# Substitutions in a minibinder against a Ferrimicrobium DinB superfamily protein

An arginine stands at the edge of a patch of leucine, valine and alanine side chains on the target, a DinB superfamily protein from Ferrimicrobium. A helical minibinder of 68 residues is modelled against this site. All structures and binding changes described here are computed, not measured.

Target sequence: MGAEALSQLFVEAFARFNAAVAEVNADSSTAPDPETGEQWDLAHLLGHVSEMLEYWLVEVLRVLAHGPDEPFGRLKRSPERLIRIDQSSRLTVPELRQEIDLRAAASIDLCRILTPAQLNKRGDHPKRGSMTVEAIITEFGIEHLKEHAAQLQSLR

Starting binder: SKEEIKLIMRKKLVILISKPKNLKITVDDLVELLEAFDDILDSGSDNPEEVKKELEEIIDEFLKKLKK

Folding the sequences together gives this model.
């Protein structure tokens, strides 16, 4: 897939996410986890989205710098990931939306300047194995936004 | 701390990517900047203010390069 097409998918995913946030009840929370009972309020959900956009944007640059010779990414249960999500979720909803807007715009702009060779560069994820830059952006940027947009729409 | 400096570096990278479109930033430029940040982390002083000053100098040189 070309860089412009990828950036357009990101624009569309972000537009869906923003529309879902604008329509959500501010008192909404996620459904309880069936095993743990954990629920995220809106601030935690937005904090997670904001943290993911920044984290994987920088990890794409690391893959472009280092290739498959050094691992990128993190494990889902990483203490660092959990701490960063908690810290991000302490912002207000308007502050989180502004931060997400900035980080999504940066992600879209990066997509537009990637070459085909750069999109095909591979990094080695500690659990997922080899991934292209295109796959990283698709999975952790685009599809992640669409997943949370659908989640928010179900909470209306 | 080293984790606080990493956070500052990541935030500055995101802001630079979002600079106005009349600045012609390439992906190779961003990779070079990331590598310069990593060099500071690997060999930087224990003094956070000196590390912050070095980061600002590197960013200033990066921006000067782009305006040419």
């Amino acid at each position: 897939m070309g860089a412009e097409a990828l950036s357009q998918l990101f624009v569309e995913a972000f537009a869906r996410f923003n529309a879902a946030v604008a329509e959500v009840n501010a008192d909404s929370s996620t459904a309880p986890d069936p095993e743990t009972g954990e629920q995220w309020d809106l601030a935690h959900l937005l904090g997670h989205v904001s943290e993911m956009l920044e984290y994987w944007l920088v990890e794409v640059l690391r893959v472009l710098a280092h290739g498959p010779d050094e691992p990128f990414g993190r494990l889902k249960r990483s203490p660092e990931r959990l701490i960063r999500i908690d810290q991000s979720s302490r912002l207000t909803v308007p502050e989180l939306r502004q931060e997400i807007d900035l980080r999504a715009a940066a992600s879209i702009d990066l997509c537009r300047i990637l070459t085909p060779a750069q999109l095909n560069k591979r990094g080695d994820h500690p659990k997922r194995g080899s991934m292209t830059v295109e796959a990283i952006i698709t999975e952790f940027g685009i599809e992640h936004l669409k997943e949370h947009a659908a989640q928010l729409q179900s909470l209306r | 701390s080293k984790e606080e400096i990493k956070l500052i570096m990541r935030k500055k990278l995101v802001i630079l990517i979002s600079k106005p479109k009349n600045l012609k930033i390439t992906v190779d430029d961003l990779v070079e900047l990331l590598e310069a940040f990593d060099d500071i982390l690997d060999s930087g002083s224990d003094n956070p203010e000196e590390v912050k000053k070095e980061l600002e100098e590197i960013i200033d040189e990066f921006l000067k390069k782009l305006k040419k």

Initially, the binder's first helix lays Arg10, Val14 and Ile17 against the target, while its second contributes Val27, Leu30, Val31, Leu34 and Asp38. Each variant is made from, and compared with, the best binder so far, called the working design.

## Glu3→Gln

Binder Glu3, early in the first helix, lies near the like charge of target Glu80. The glutamine variant's predicted affinity seems about the same as that of the starting design, which is kept. Gln3 makes no steady contact, suggesting that relieving this repulsion alone gains little.

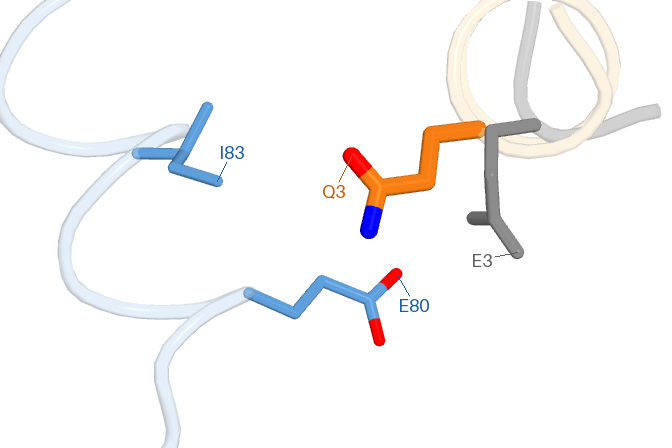
Glu3→Gln beside target Glu80 and Ile83, with the old side chain gray, the new one orange and target residues blue. The close-ups each come from a single predicted structure, whose polar contacts are dashed; a bond that most other predictions lack is treated as absent in the text.

## Leu13→Met + Ile25→Lys

Leu13 in the first helix grazes target Val58, and loop residue Ile25 grazes target Ile113. For this pair, the model expects binding to fall. No reliable pose emerges; either substitution could disturb the nonpolar contact surface.

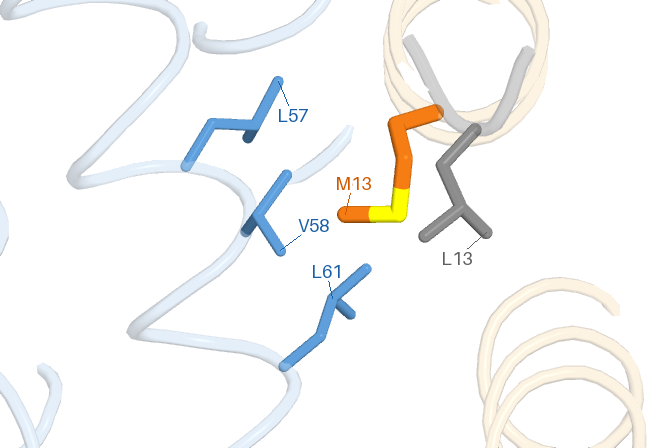
Leu13→Met, superposed on the earlier pose, with target Leu57, Val58 and Leu61.

## Leu7→Asn

Leu7 in the first helix lightly contacts target Glu54 and Arg84. With asparagine, predicted affinity improves, and the substitution is carried forward. Asn7 brushes target Arg84 and Gln87; binder Glu3 now rests on target Glu80, while Arg10 loses its salt bridge to target Glu59. A small amide probably suits these polar surroundings better than leucine.

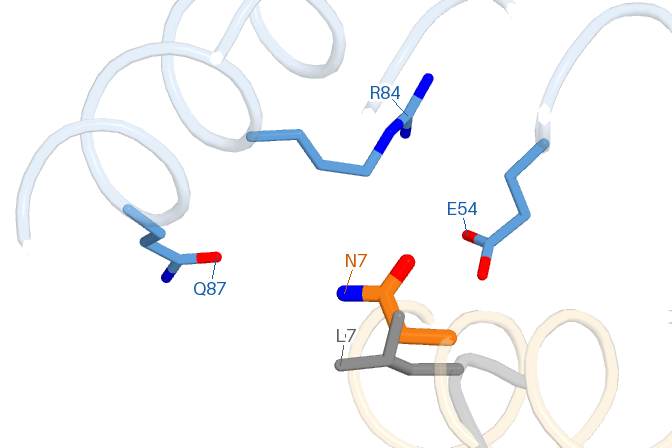
Leu7→Asn with target Glu54, Arg84 and Gln87.

## Glu3→Lys + Lys21→Tyr

Glu3 rests on target Glu80, whereas Lys21, at the helix's far end, has no steady partner. When both substitutions are modelled, the complex is destabilized. Neither new residue holds a contact, so the charge reversal yields no salt bridge, and the contacts leave the loss largely unexplained.

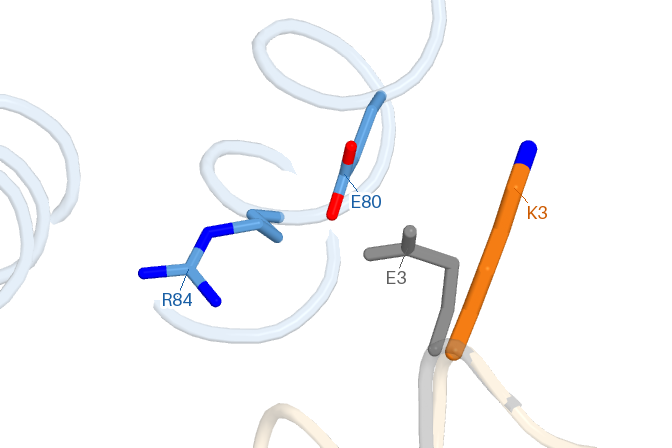
Glu3→Lys with target Glu80 and Arg84.

## Ile17→Arg + Val27→Ile

Ile17 sits against target Leu57 and Ala106, and Val27 against target Ile113, Leu114 and Gln118. The prediction is a probable severe impairment, with no dependable pose. Placing charge in a nonpolar patch is a plausible cause, though the bulkier Ile27 may contribute.

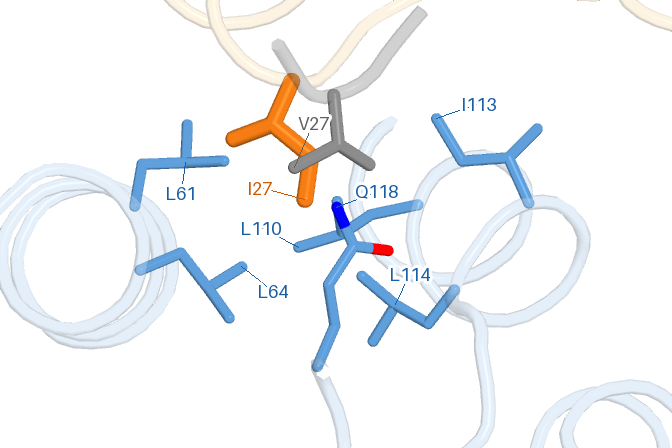
Val27→Ile among target Leu61, Leu64, Leu110, Ile113, Leu114 and Gln118.

## Leu13→Lys

In the working design, Leu13 lies against target Val58. The lysine variant's predicted affinity appears far lower, and its placement is uncertain. Lysine would presumably have to shed water without a compensating partner on this hydrophobic surface.

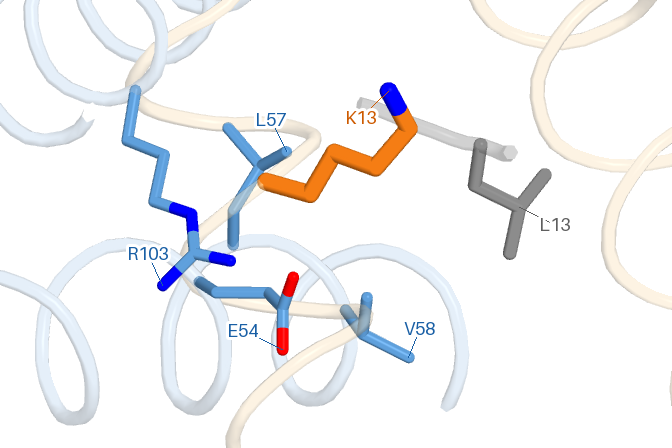
Leu13→Lys, superposed on the earlier pose, with target Glu54, Leu57, Val58 and Arg103.

## Val14→Ala + Ile17→Phe + Asp28→Asn + Leu34→Pro

Val14 contacts target Glu54, Leu57 and Arg103, and Ile17 target Leu57 and Ala106. Asp28 skims target Gln118, while Leu34 covers target Leu61 and Arg62. The model expects binding to fall sharply and finds no convincing pose. Altered packing and a proline within the second helix are both suspects, but cannot be separated.

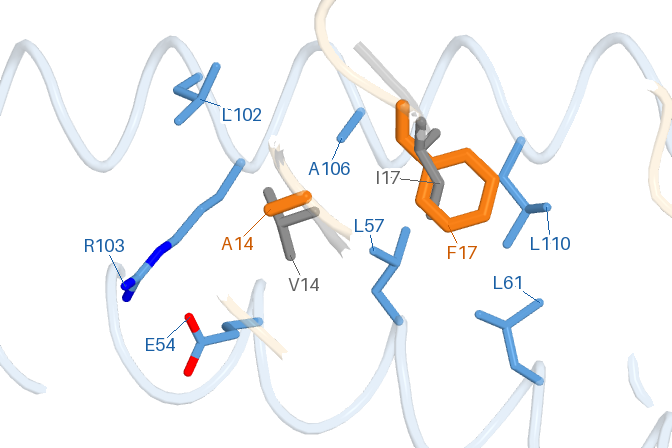
Ile17→Phe + Val14→Ala, superposed on the earlier pose, with target residues including Glu54, Leu57, Arg103 and Ala106.

## Ile17→Gly

This substitution removes the side chain that meets target Leu57 and Ala106. Predicted affinity is greatly diminished, and no pose is well defined. Glycine probably both leaves a hydrophobic gap and loosens the helix.

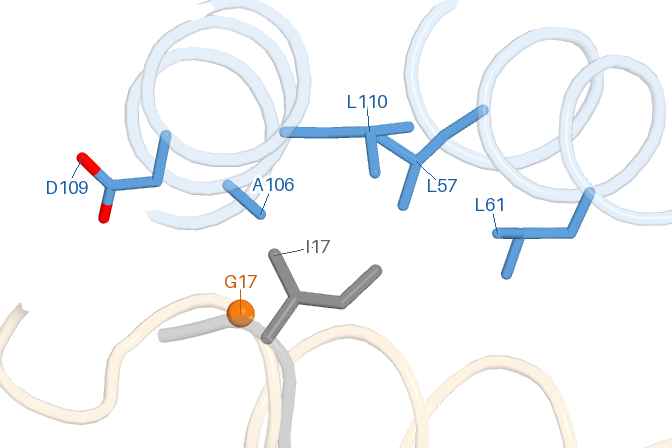
Ile17→Gly, superposed on the earlier pose, with target Leu57, Leu61, Ala106, Asp109 and Leu110.

## Glu3→Leu + Asp28→Tyr

Glu3 contacts target Glu80, and Asp28 just reaches target Gln118. With both replaced, the modelled complex is destabilized. Leu3 meets target Glu80 and Ile83, but Tyr28 finds no steady partner and binder Val27 loses target Leu114. Disturbance of the second helix may outweigh the new packing.

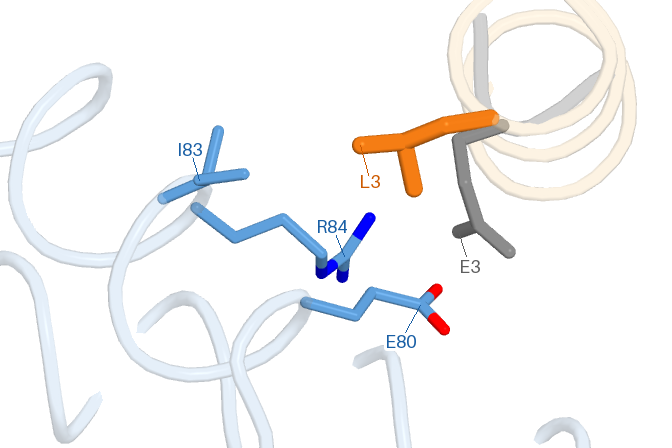
Glu3→Leu with target Glu80, Ile83 and Arg84.

## Asp38→Glu

Asp38 in the second helix forms a salt bridge with target Arg62. Glutamate is computed to be a probable improvement and joins the working design. It keeps the bridge and adds packing and a hydrogen bond with target His66, despite approaching target Glu70. The extra methylene likely supplies the reach. Binder Asn7 and Glu35 also settle against target Arg84 and Ala65, respectively.

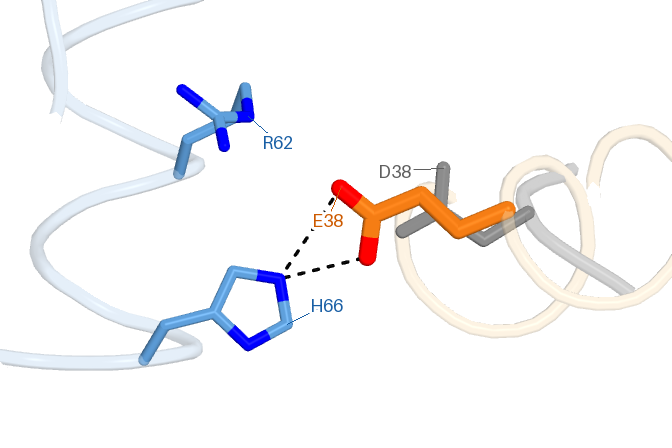
Asp38→Glu with target Arg62 and His66.

## Ile17→Val

Ile17, against target Leu57 and Ala106, is shortened by one carbon. Predicted affinity seems essentially unchanged, and isoleucine stays. Val17 contacts target Ala106 and Leu110, while binder Asn7 loses its packing against target Arg84. A slightly smaller branched hydrophobe apparently suffices.

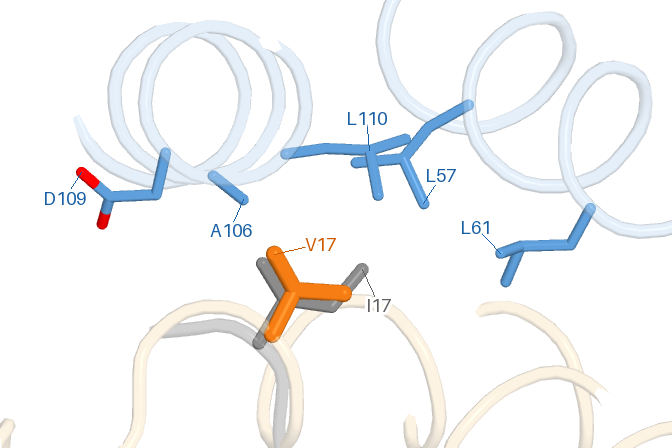
Ile17→Val with target Leu57, Leu61, Ala106, Asp109 and Leu110.

## Glu3→Gln + Ser18→Lys + Pro20→His + Thr26→Asn

Glu3 contacts target Glu80, Ser18 grazes target Leu102 and Ala106, Pro20 has no steady partner, and loop residue Thr26 grazes target Ile113. The model expects binding to rise, and all four substitutions are kept.

Gln3 hydrogen-bonds to target Glu80. Lys18 lies along target Leu102, Ala105 and Ala106 and forms a salt bridge with Asp109, His20 meets target Asp109 and Ile113, and Asn26 is free of steady contacts. Binder Arg10 pairs with target Glu80, Leu13 gains target Leu61 and Ile17 gains target Leu110, while Val14 leaves target Glu54 and Leu57. Broader coverage by the first helix may explain the gain, but no single substitution can be credited.

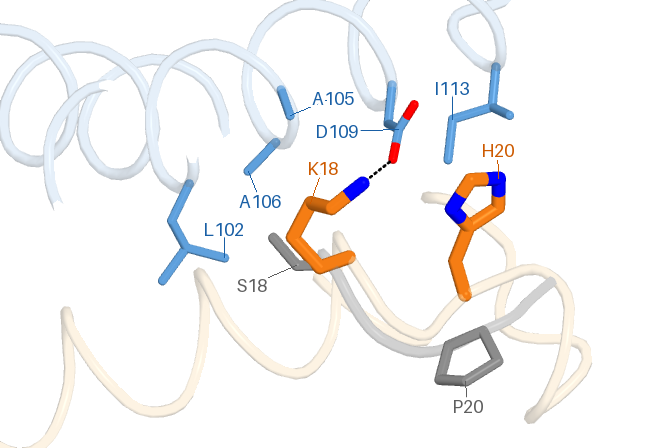
Ser18→Lys + Pro20→His with target Leu102, Ala105, Ala106, Asp109 and Ile113.

## Glu35→Val + Leu55→Met

Glu35 rests on target Ala65, while Leu55, in the binder's third helix, has no steady target contact. When the pair is modelled, the complex is stabilized, and both are carried forward. Val35 only brushes target Ala65 and His66, and Met55 remains off the interface, so the contacts do not explain the gain.

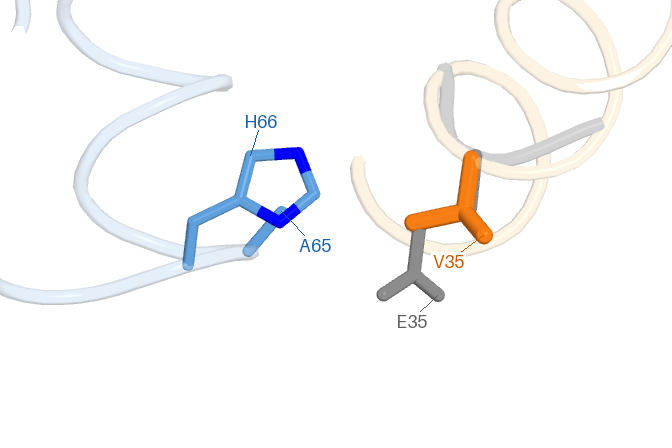
Glu35→Val with target Ala65 and His66.

## Lys11→Gln

Lys11 in the first helix makes marginal contact with target Glu54 and Arg103. Glutamine is predicted to make little difference, and lysine stays. Gln11 grazes only target Glu54, consistent with a peripheral role.

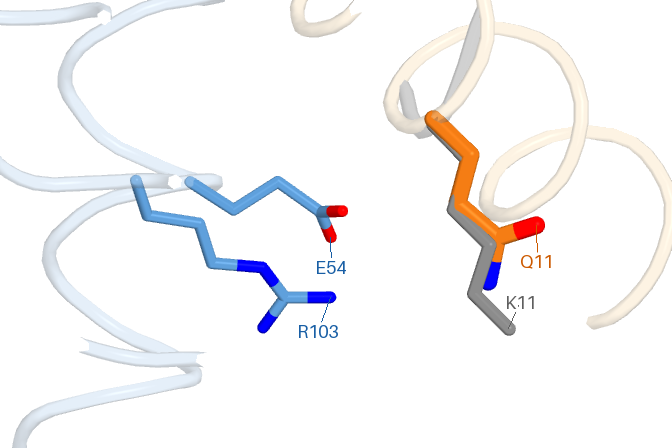
Lys11→Gln with target Glu54 and Arg103.

## Leu13→Met + Leu30→Ala + Val31→Asn + Leu34→Val

The three binder leucines converge on target Leu61, with Leu13 also on target Val58 and Leu34 on target Arg62; Val31 covers target Leu64 and Ala65. This variant's predicted affinity appears far lower, and it cannot be placed reliably. Together, the substitutions probably dismantle the hydrophobic centre of the interface.

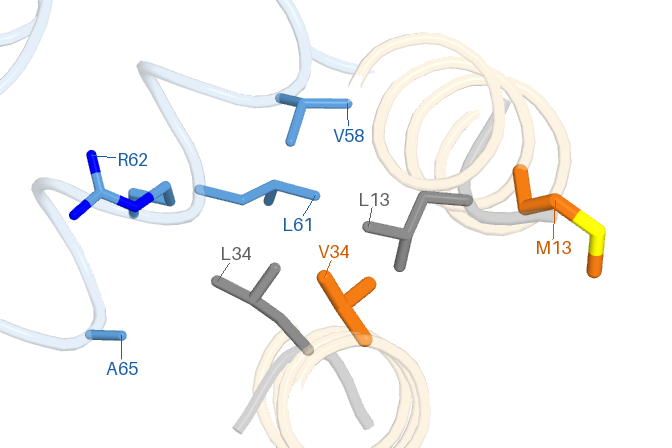
Leu34→Val + Leu13→Met, superposed on the earlier pose, with target Val58, Leu61, Arg62 and Ala65.

## Arg10→Pro + Lys11→Phe + Ile17→Pro + Leu30→Ile

Arg10 spans target Glu54, Tyr55, Val58 and Arg84, and Lys11 skims target Glu54 and Arg103. Ile17 meets target Leu57, Ala106 and Leu110, and Leu30 target Leu61. The model expects binding to fall steeply.

In a shifted pose, Pro10 keeps only target Val58, Phe11 covers target Glu54, Arg103 and Ala106, Pro17 moves to target Ile113, and Ile30 retains target Leu61. Binder Val14 regains target Leu57, but Gln3 and Leu13 lose their packing. The two prolines plausibly distort the first helix.

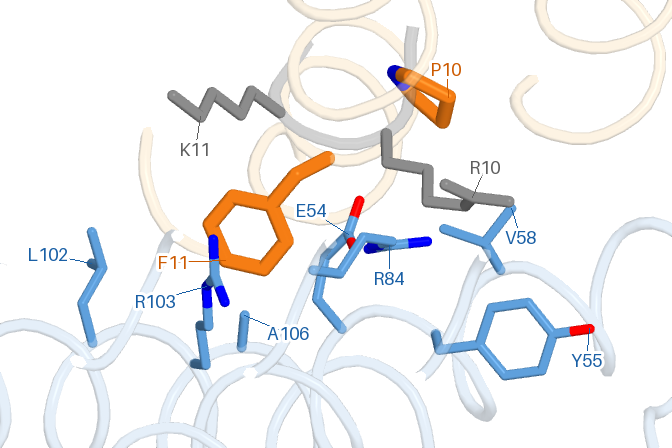
Arg10→Pro + Lys11→Phe with target residues including Glu54, Tyr55, Val58, Arg103 and Ala106.

## Arg10→Lys + Lys18→Asn

Arg10 lies across target Glu54, Tyr55, Val58 and the like-charged Arg84, and Lys18 across target Leu102, Ala105 and Ala106. Predicted affinity is roughly retained, and the working design stands. Lys10 keeps target Glu54 and Val58 and forms a salt bridge with Glu80, while Asn18 hydrogen-bonds to the backbone of target Leu102. New polar bonds may offset the reduced packing.

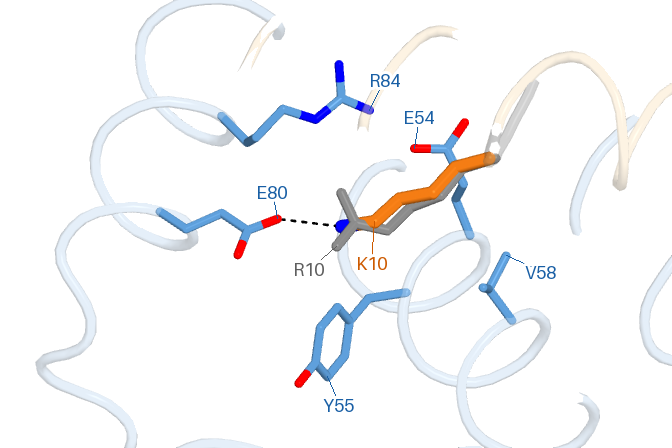
Arg10→Lys with target Glu54, Tyr55, Val58, Glu80 and Arg84.

## Asp28→Ile

Asp28 now hydrogen-bonds to target Gln118. When isoleucine is modelled there, the complex is strongly destabilized and has no trustworthy pose. The lost bond is a likely cause, although aspartate may also stabilize the start of the second helix.

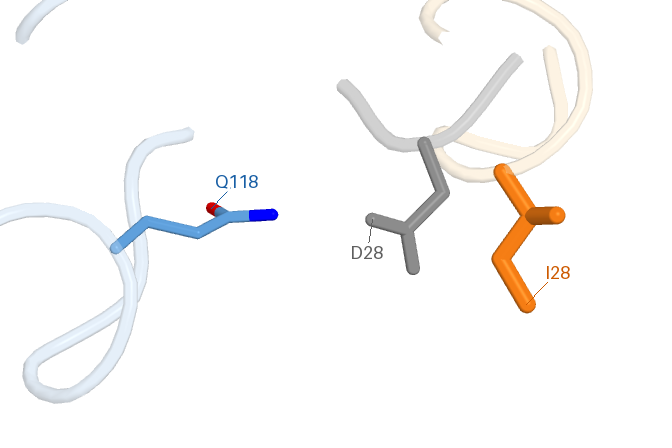
Asp28→Ile, superposed on the earlier pose, with target Gln118.

## Arg10→Asn + Val27→Pro

Arg10 contacts target Glu54, Tyr55, Val58 and Arg84, and Val27 target Ile113, Leu114 and Gln118. The computed outcome is a probable impairment. Pro27 keeps valine's partners, but Asn10 reaches only target Glu54 and Val58, and binder Gln3 no longer lies against target Glu80. The shorter residue 10 may be responsible, though proline could contribute.

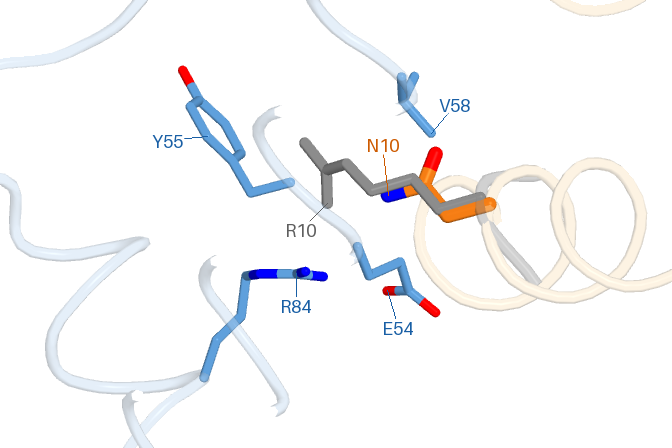
Arg10→Asn with target Glu54, Tyr55, Val58 and Arg84.

## The final design

The best design carries Glu3→Gln + Leu7→Asn + Ser18→Lys + Pro20→His + Thr26→Asn + Glu35→Val + Asp38→Glu + Leu55→Met. It is predicted to bind far better than the starting binder, with a confidently modelled interface.

Final binder: SKQEIKNIMRKKLVILIKKHKNLKINVDDLVELLVAFEDILDSGSDNPEEVKKEMEEIIDEFLKKLKK

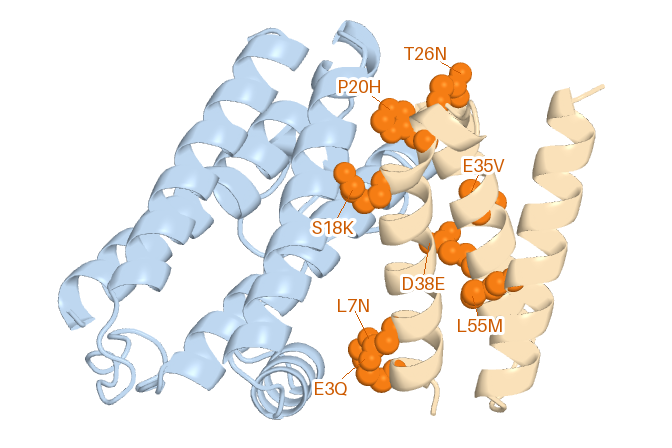
The final complex, with the target pale blue, the binder pale orange and substituted side chains as orange spheres.

## What this target wants from a binder

The predictions favor an aliphatic core on two intact helices. Binder Leu13, Leu30 and Leu34 surround target Leu61, flanked by binder Val14, Ile17, Val27 and Val31. Position 17 accepts isoleucine or valine.

Around this core they favor polar side chains of suitable length: Asn7 hydrogen-bonded to target Arg84, Asp28 to target Gln118, and Glu38 reaching both target Arg62 and His66. A long basic residue appears to suit position 10. Binder Lys18 and His20 extend the interface, although their benefit is seen only in combination with other substitutions.

The clearest changes to avoid are lysine at 13, glycine at 17 and isoleucine at 28, each sufficient for a large predicted loss. Combinations that introduce prolines into the contacting helices or thin the packing around target Leu61 are also disfavored.